# Tuning an antibody against a Legionella soluble P-type ATPase

The target was a soluble P-type ATPase from Legionella, or possibly one domain of it, and the binder was an antibody Fv.

Target sequence: MGHSMIKVNIPGFTDLTIHDVILDYNGTLAVDGLLITGVASELIELSKKVTIHVVTGDSLGTAKSELQGIPCNVLIVPPMEQGLAKQNYLQKLNAKETVSIGNGRNDQQVMKDSAVGILILGKEGTAVEALNAADIVVSNIFDAINLLQHPNRLLSTLRS

Starting design: VH: QITLKESGPTLVKPTQTLTLTCTFSGFSMTTLGVAVSWIRQPPGKALEWLASIYSDDYKANNPSLKSRLTVTKDTSKNQVVLTMTNMDPVDTATYYCARMYFAPSYGEFSMVWGQGTLVTVSS VL: DIQMTQSPSSLSTSVGDRVTITCRASQGIDDDLAWYQQKPGKAPKLLIYAADKLESGVASRFSGSGSGTDFTFTISSLQPEDVATYFCQQYLVYPLTFGQGTKLEIK

In silico complex, binder last:
């Protein structure tokens, strides 16, 4: 079965065809390894349109257990090398058709190189370098997913 | 109006499997963010969340009970079924089903409870 | 798991008095906190969600405040029908967890 994709024409920004979404686990989908309530169903719905990739430093498999039942690829990477691992993974995908969503300093290059970089601004704040790298800033993961599910909102947000 | 009602046995022997059915009306499990949750309350003790099931069949289970719990749904009958294996006297509690709605983008959360059913586990 | 600790465990006061109950989370939960009222033999009823938002149809004498780890539930003027046990609940992450409850009585 072929996957659908997210398409939008954005005046003043590149026309978008999105096949892939790269997400962090902790700080994006989870708090200290505990999955955020309600996020699983949002990801399942999103996965009908795109391929979801979740990057985690949890080599013990806690993230994989929590994500069971969600159609996504789980990439386990060394915790201190998450930024490089995400960048390398983005290069294996089509960066021009990939959205990256994250909440930390180690997302800067991935956000710059992705078709759209979405930063989740947590209550603990974020590094200014991450803000400068992102195309969009939202306050929570649900708002990030909603932008992808509702292309008119994405259009409105990215107008130049 | 949202209503939920729990049905099933009120007395279960140790080691047996408990099966409870939640029959509901006034909502559909087709809306994103809607789940049916099972929560129990031992006499005089705190509420304990057991499991939730969503319209897309995503299931979240209390990790302390995960191996004992199965939650399924029958959308044609507006029913959700909880199965809990290897019952023990410490599992004696009032069992509730509830419709949980969470839409964080709108800052909304709602919980509507059934009346509950007391399940006693004894020899 | 996020533990929810309520204080006090019981409280006896007079009609018209201000009632304050606290709830502490073992780690930050933003404002994803609900307060419930449970009368003997009945199911819990949602009063407050998002720490400070009143559920539709709930009397205005009930209120909540707080964010992060420390939360407060207040009844501004106790009424006879408010005799119940009150619970907090976090819904930021799984597993969903509840406080142990505060039993409220009238002297």

The site centred on a target loop carrying Leu34, Leu35, Ile36 and Thr37, and the following helix, with Ala40, Ser41 and Ile44. Phe142 and Asn146 lay on another helix. In the starting model, the antibody's CDR-L3 ran along the loop, while its heavy-chain CDRs reached both helices. Residues are numbered sequentially along each chain, not by an antibody scheme.

Every structure and binding outcome here was computed, not measured. Each mutant was built from, and compared with, the best design so far, called the baseline.

## Heavy-chain L32N + Y58V

Heavy-chain L32N + Y58V was predicted to be strongly deleterious. In the baseline, heavy-chain Leu32 rested on target Ser41, and heavy-chain Tyr58 covered a hydrophobic patch of target Ala40, Ile44 and Ile70. Asparagine is more polar than leucine and valine much shorter than tyrosine, so either could have cost packing. The mutant could not be placed reliably on the target and was dropped.

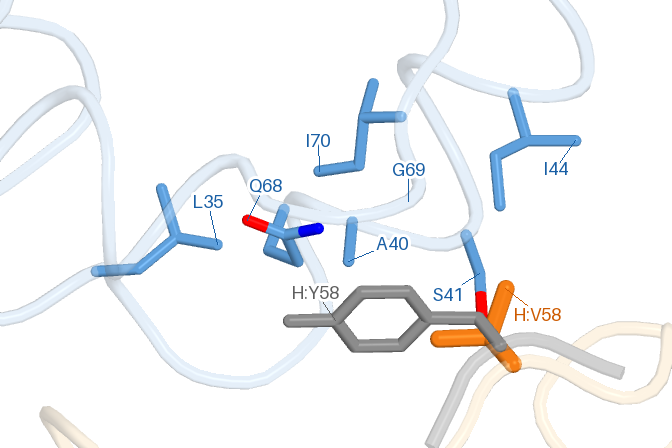
Heavy-chain Y58V, with the old side chain in gray, the new one in orange, and target residues including Ala40, Ile44 and Ile70 in blue. Only one of the repeated predictions is pictured each time, with dashes for its possible hydrogen bonds; only those that persist from model to model count as bonds in the text.

## Light-chain V93W

Light-chain V93W underperformed badly in silico. The original valine nestled among target Val31, Leu34, Leu35 and Ile36, while its backbone hydrogen-bonded to Thr37. Tryptophan yielded no dependable model of the complex. It is hydrophobic too, but its double ring probably needed more room than the loop offered.

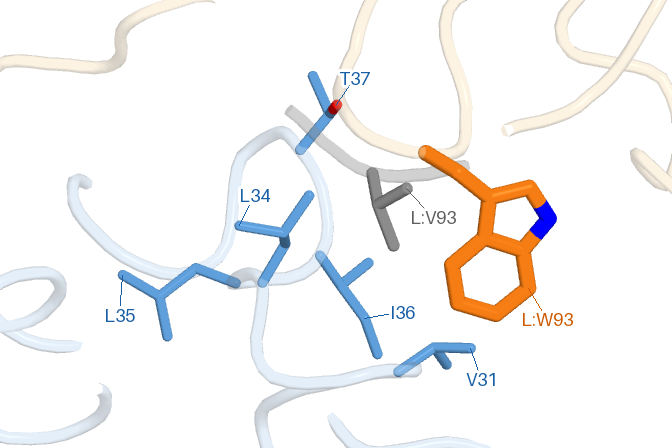
Light-chain V93W beside target Val31 and Leu34 through Thr37.

## Heavy-chain Y106D + light-chain V93F

Predicted binding was greatly reduced by heavy-chain Y106D + light-chain V93F. Heavy-chain Tyr106 had made no consistent contact with the target, and the mutant's placement was uncertain. Suspicion therefore fell on another aromatic ring in the light-chain valine's niche, although the new charge in CDR-H3 may also have mattered.

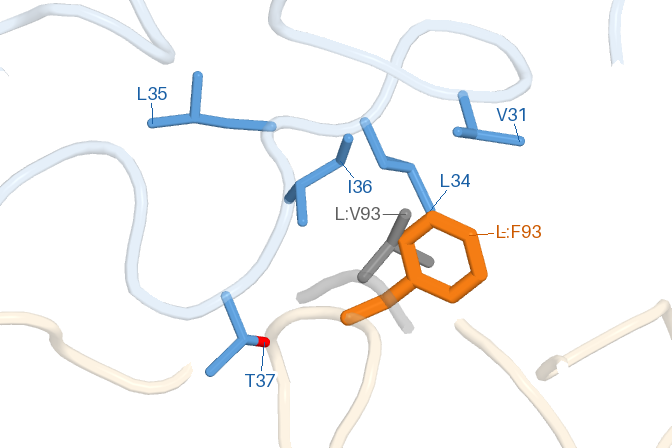
Light-chain V93F with target Val31, Leu34, Leu35 and Ile36.

## Heavy-chain Y58V + P104N

Heavy-chain Y58V + P104N was expected to reduce affinity sharply. Besides removing the tyrosine ring, it replaced a proline that lay against target Phe142. Proline offers a nonpolar face and restrains a loop, whereas asparagine does neither. Without a trustworthy bound structure, the blame could not be divided.

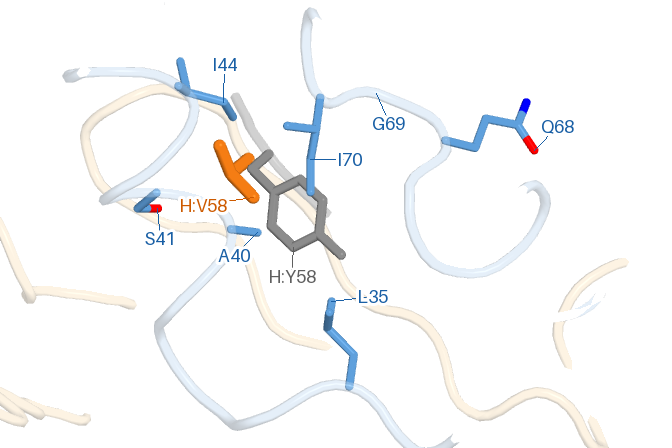
Heavy-chain Y58V, overlaid on the baseline's pose, near target Ala40, Ile44 and Ile70.

## Light-chain V93L

Light-chain V93L was predicted to impair binding severely. Leucine adds just one carbon and branches farther from the backbone, yet no convincing binding mode emerged. This suggested that the niche around target Val31 and Leu34 selected for shape as well as hydrophobicity.

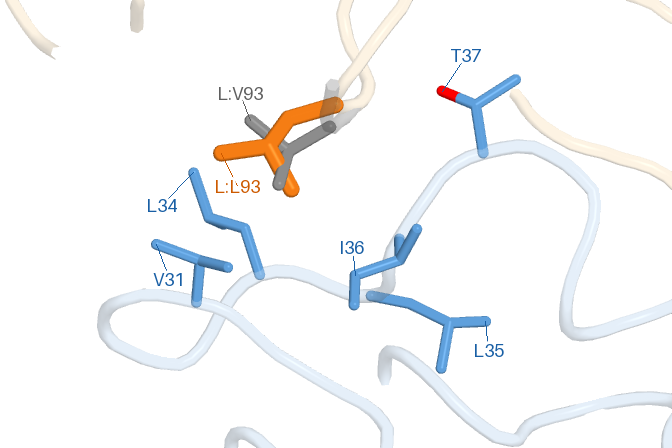
Light-chain V93L next to target Val31, Leu34, Leu35 and Ile36.

## Heavy-chain Y58I + S105H

In silico, heavy-chain Y58I + S105H underperformed by a wide margin. Heavy-chain Ser105 had hydrogen-bonded to target Asp143 and Asn146. Histidine may have been too bulky for that role, and isoleucine lacks tyrosine's broad, flat face. The modelled complex was too uncertain to test either idea.

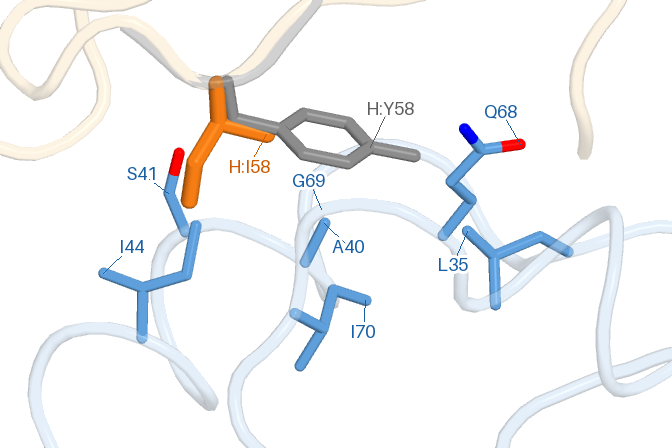
Heavy-chain Y58I, superimposed on the baseline's pose, with target Ala40, Ile44 and Ile70.

## Heavy-chain S105D + light-chain D30Y

Heavy-chain S105D + light-chain D30Y was predicted to be deleterious. The mutant's contacts could not be resolved, but the baseline geometry would put the new aspartate near target Asp143, inviting repulsion. Light-chain Asp30 had only grazed target Lys123, though its charge may have helped. The starting design remained the baseline.

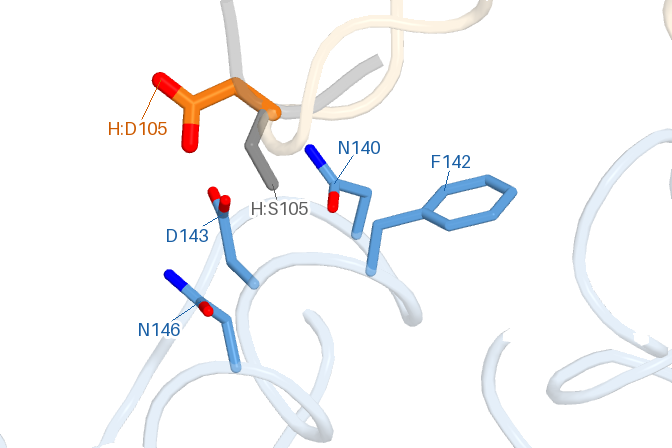
Heavy-chain S105D with target Asn140, Phe142, Asp143 and Asn146.

## Heavy-chain L32F + light-chain D31S

Heavy-chain L32F + light-chain D31S was predicted to improve binding greatly. Where leucine had met only target Ser41, phenylalanine spread along the helix to Glu42 and Glu45 as well. Glutamates have nonpolar stems on which a ring can lie. Light-chain Ser31 gave up a faint contact with target Lys123. Elsewhere, heavy-chain Phe102 gained target Gly38, while heavy-chain Tyr58 lost Ile44.

Wider coverage of the helix was the likeliest explanation, but neither mutation was tested alone. Both entered the baseline.

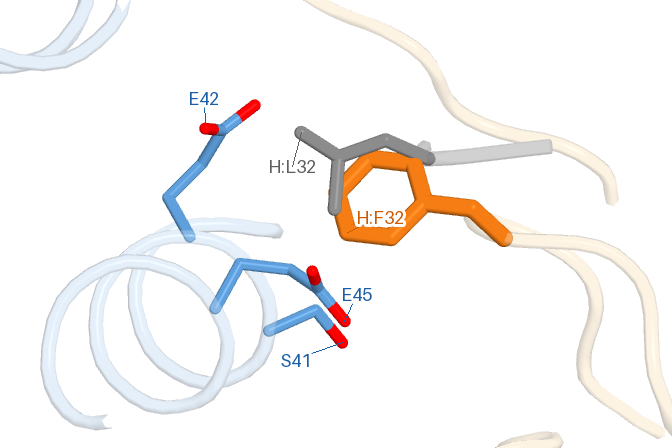
Heavy-chain L32F alongside target Ser41, Glu42 and Glu45.

## Light-chain D30W

With light-chain D30W, predicted binding was reduced. In the updated baseline, this aspartate formed a salt bridge with target Lys123. Tryptophan leaned against the same lysine, but that packing apparently did not repay the lost charge pairing, and aspartate stayed.

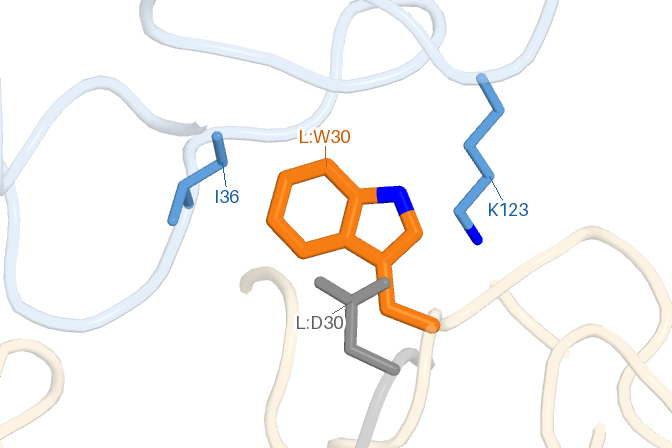
Light-chain D30W near target Ile36 and Lys123.

## Light-chain Y91H + V93W

Light-chain Y91H + V93W was expected to reduce affinity substantially. Light-chain Tyr91 had bonded to target Thr37 through its backbone, which histidine could in principle do too. No reliable complex was obtained, but V93W had already caused a large predicted loss alone and could have accounted for this one.

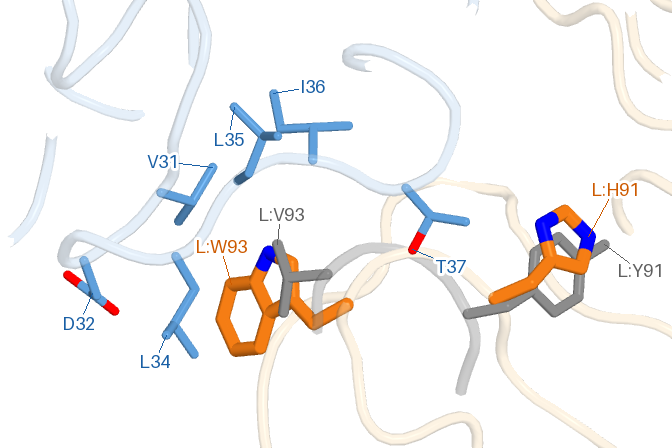
Light-chain Y91H + V93W with target Val31, Asp32 and Leu34 through Thr37.

## Light-chain Y91L + Y94L

Light-chain Y91L + Y94L underperformed the baseline in silico. The leucines preserved the backbone hydrogen bonds to target Thr37 and Leu35, respectively. However, light-chain position 94 stopped packing against those residues, and heavy-chain Phe102 lost touch with target Gly38. The ring at 94 seemed to supply a surface that leucine could not, although the change at 91 may have contributed.

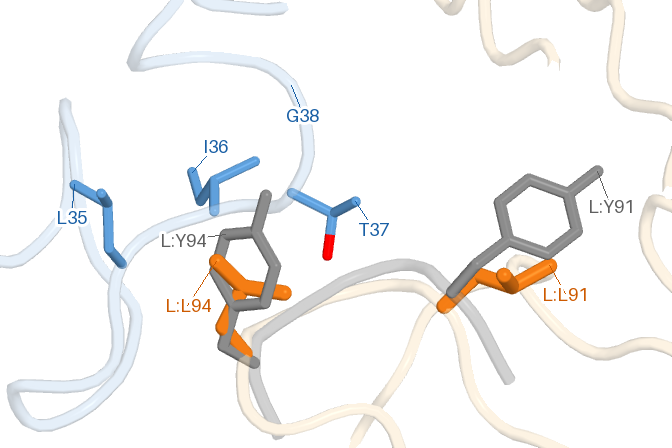
Light-chain Y91L + Y94L beside target Leu35 through Gly38.

## Heavy-chain A103L

Heavy-chain A103L was predicted to be beneficial and was carried forward. Neither alanine nor leucine consistently touched the target, and neighbouring heavy-chain Phe102 lost its contact with target Gly38. The contacts did not explain the gain; an effect on the shape of CDR-H3 was one possibility.

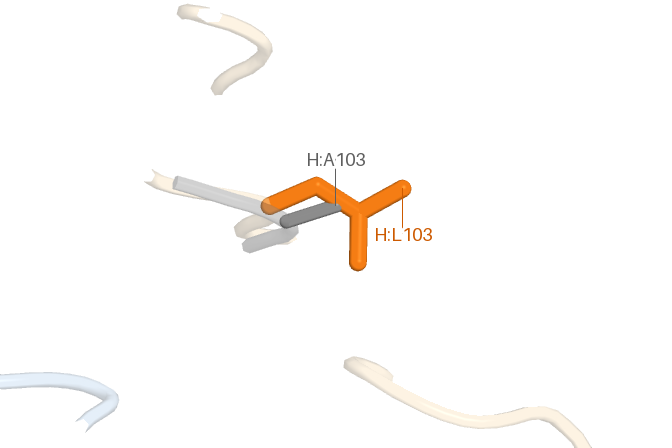
Heavy-chain A103L, with no target residue close enough to show.

## Heavy-chain Y54V + D56Y

Heavy-chain Y54V + D56Y was predicted to impair binding. The aspartate had hydrogen-bonded to target Ser41 and sat against Ser41 and Ile44. Its tyrosine replacement kept Ile44 but bonded to Glu45 instead. At heavy-chain position 54, glancing contacts with target Thr37, Gly38 and Ser41 dwindled to Ser41 alone. Target Leu35 gained heavy-chain Tyr58 as a partner but lost light-chain Tyr94. A looser hold on Ser41 may have been the main cost, and neither mutation was kept.

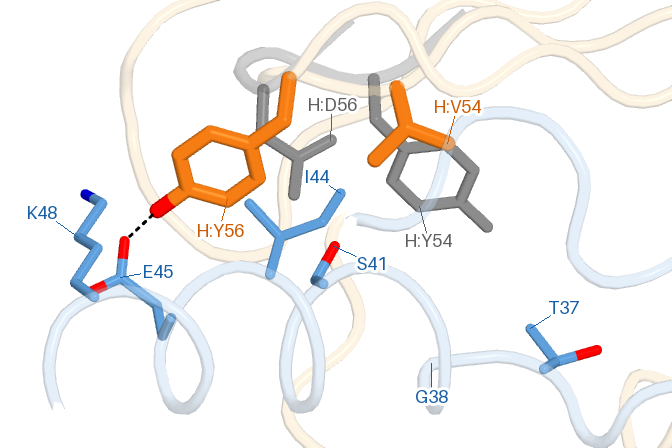
Heavy-chain Y54V + D56Y with target residues including Thr37, Ser41, Ile44 and Glu45.

## Heavy-chain F102H + light-chain Y94F

Heavy-chain F102H + light-chain Y94F outperformed the baseline in silico. Histidine still rested on target Thr37, and phenylalanine retained both the backbone bond to Leu35 and the packing against Leu35 and Thr37, so those contacts did not require tyrosine's hydroxyl. Heavy-chain Tyr58 also reached target Leu35. With so little changed, the source of the gain was unclear. Both mutations joined the baseline.

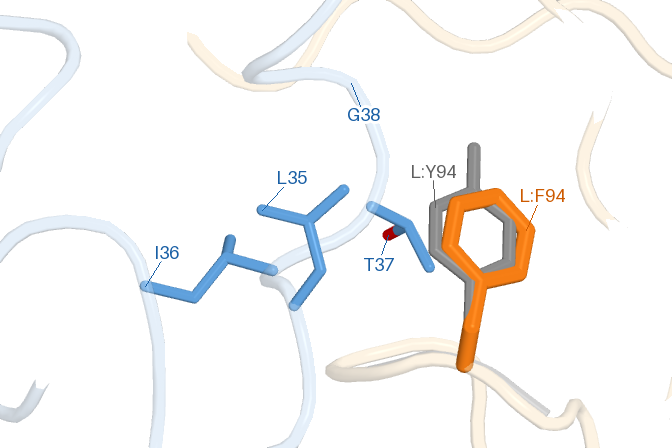
Light-chain Y94F next to target Leu35 through Gly38.

## Heavy-chain Y58L + light-chain V93I

Predicted binding was steeply reduced by heavy-chain Y58L + light-chain V93I. The tyrosine had spanned target Leu35, Ala40 and Ile70 and hydrogen-bonded to the backbone of Glu66. Leucine reached only Ala40, Ser41 and Ile44 on the helix. The light-chain isoleucine held on to target Leu34 but lost Val31, Leu35 and Ile36.

The disturbance spread: heavy-chain Asp56 lost its packing, and heavy-chain Ser105 its bond to target Asn146. A new hydrogen bond from light-chain Gln27 to target Asp32 evidently did not compensate, and the baseline stood.

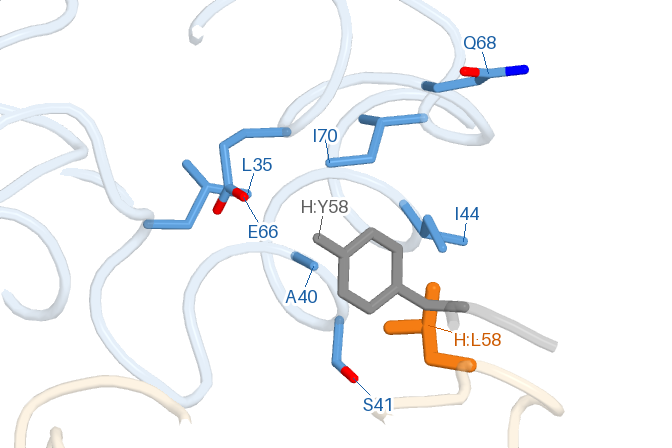
Heavy-chain Y58L among target residues including Leu35, Ala40, Ile44, Glu66 and Ile70.

## The best design

The best design combined heavy-chain L32F + F102H + A103L with light-chain D31S + Y94F. It far outperformed the starting design in silico, and its interface was modelled with confidence.

Final design: VH: QITLKESGPTLVKPTQTLTLTCTFSGFSMTTFGVAVSWIRQPPGKALEWLASIYSDDYKANNPSLKSRLTVTKDTSKNQVVLTMTNMDPVDTATYYCARMYHLPSYGEFSMVWGQGTLVTVSS VL: DIQMTQSPSSLSTSVGDRVTITCRASQGIDSDLAWYQQKPGKAPKLLIYAADKLESGVASRFSGSGSGTDFTFTISSLQPEDVATYFCQQYLVFPLTFGQGTKLEIK

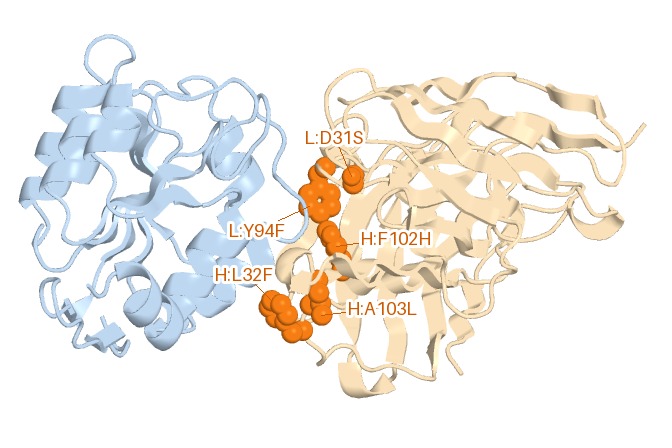
The final complex, with the target in pale blue, the antibody in pale orange and the mutated side chains as orange spheres.

## What this target wanted

Along the target loop, the predictions favored a closely fitted CDR-L3, with backbone hydrogen bonds to target Leu35 and Thr37, valine at light-chain 93 and an aromatic ring at 94. Nearby, they favored aspartate at light-chain 30, opposite target Lys123.

On the heavy chain, the preferred designs covered the adjoining helix and its surroundings with phenylalanine at 32, a hydrogen-bonding aspartate at 56 and tyrosine at 58. In CDR-H3, they had a ring at 102 against target Thr37, leucine at 103, proline at 104 against Phe142, and a small, polar serine at 105 for Asn146. Except for position 103, these heavy-chain preferences came from paired mutations and were less certain.

The clearest thing to avoid was extra bulk at light-chain 93: every mutant carrying leucine, isoleucine, phenylalanine or tryptophan there was predicted to bind far worse. So was every mutant with an aliphatic residue at heavy-chain 58. Even on this target's hydrophobic patches, the predictions did not treat hydrophobic side chains as interchangeable.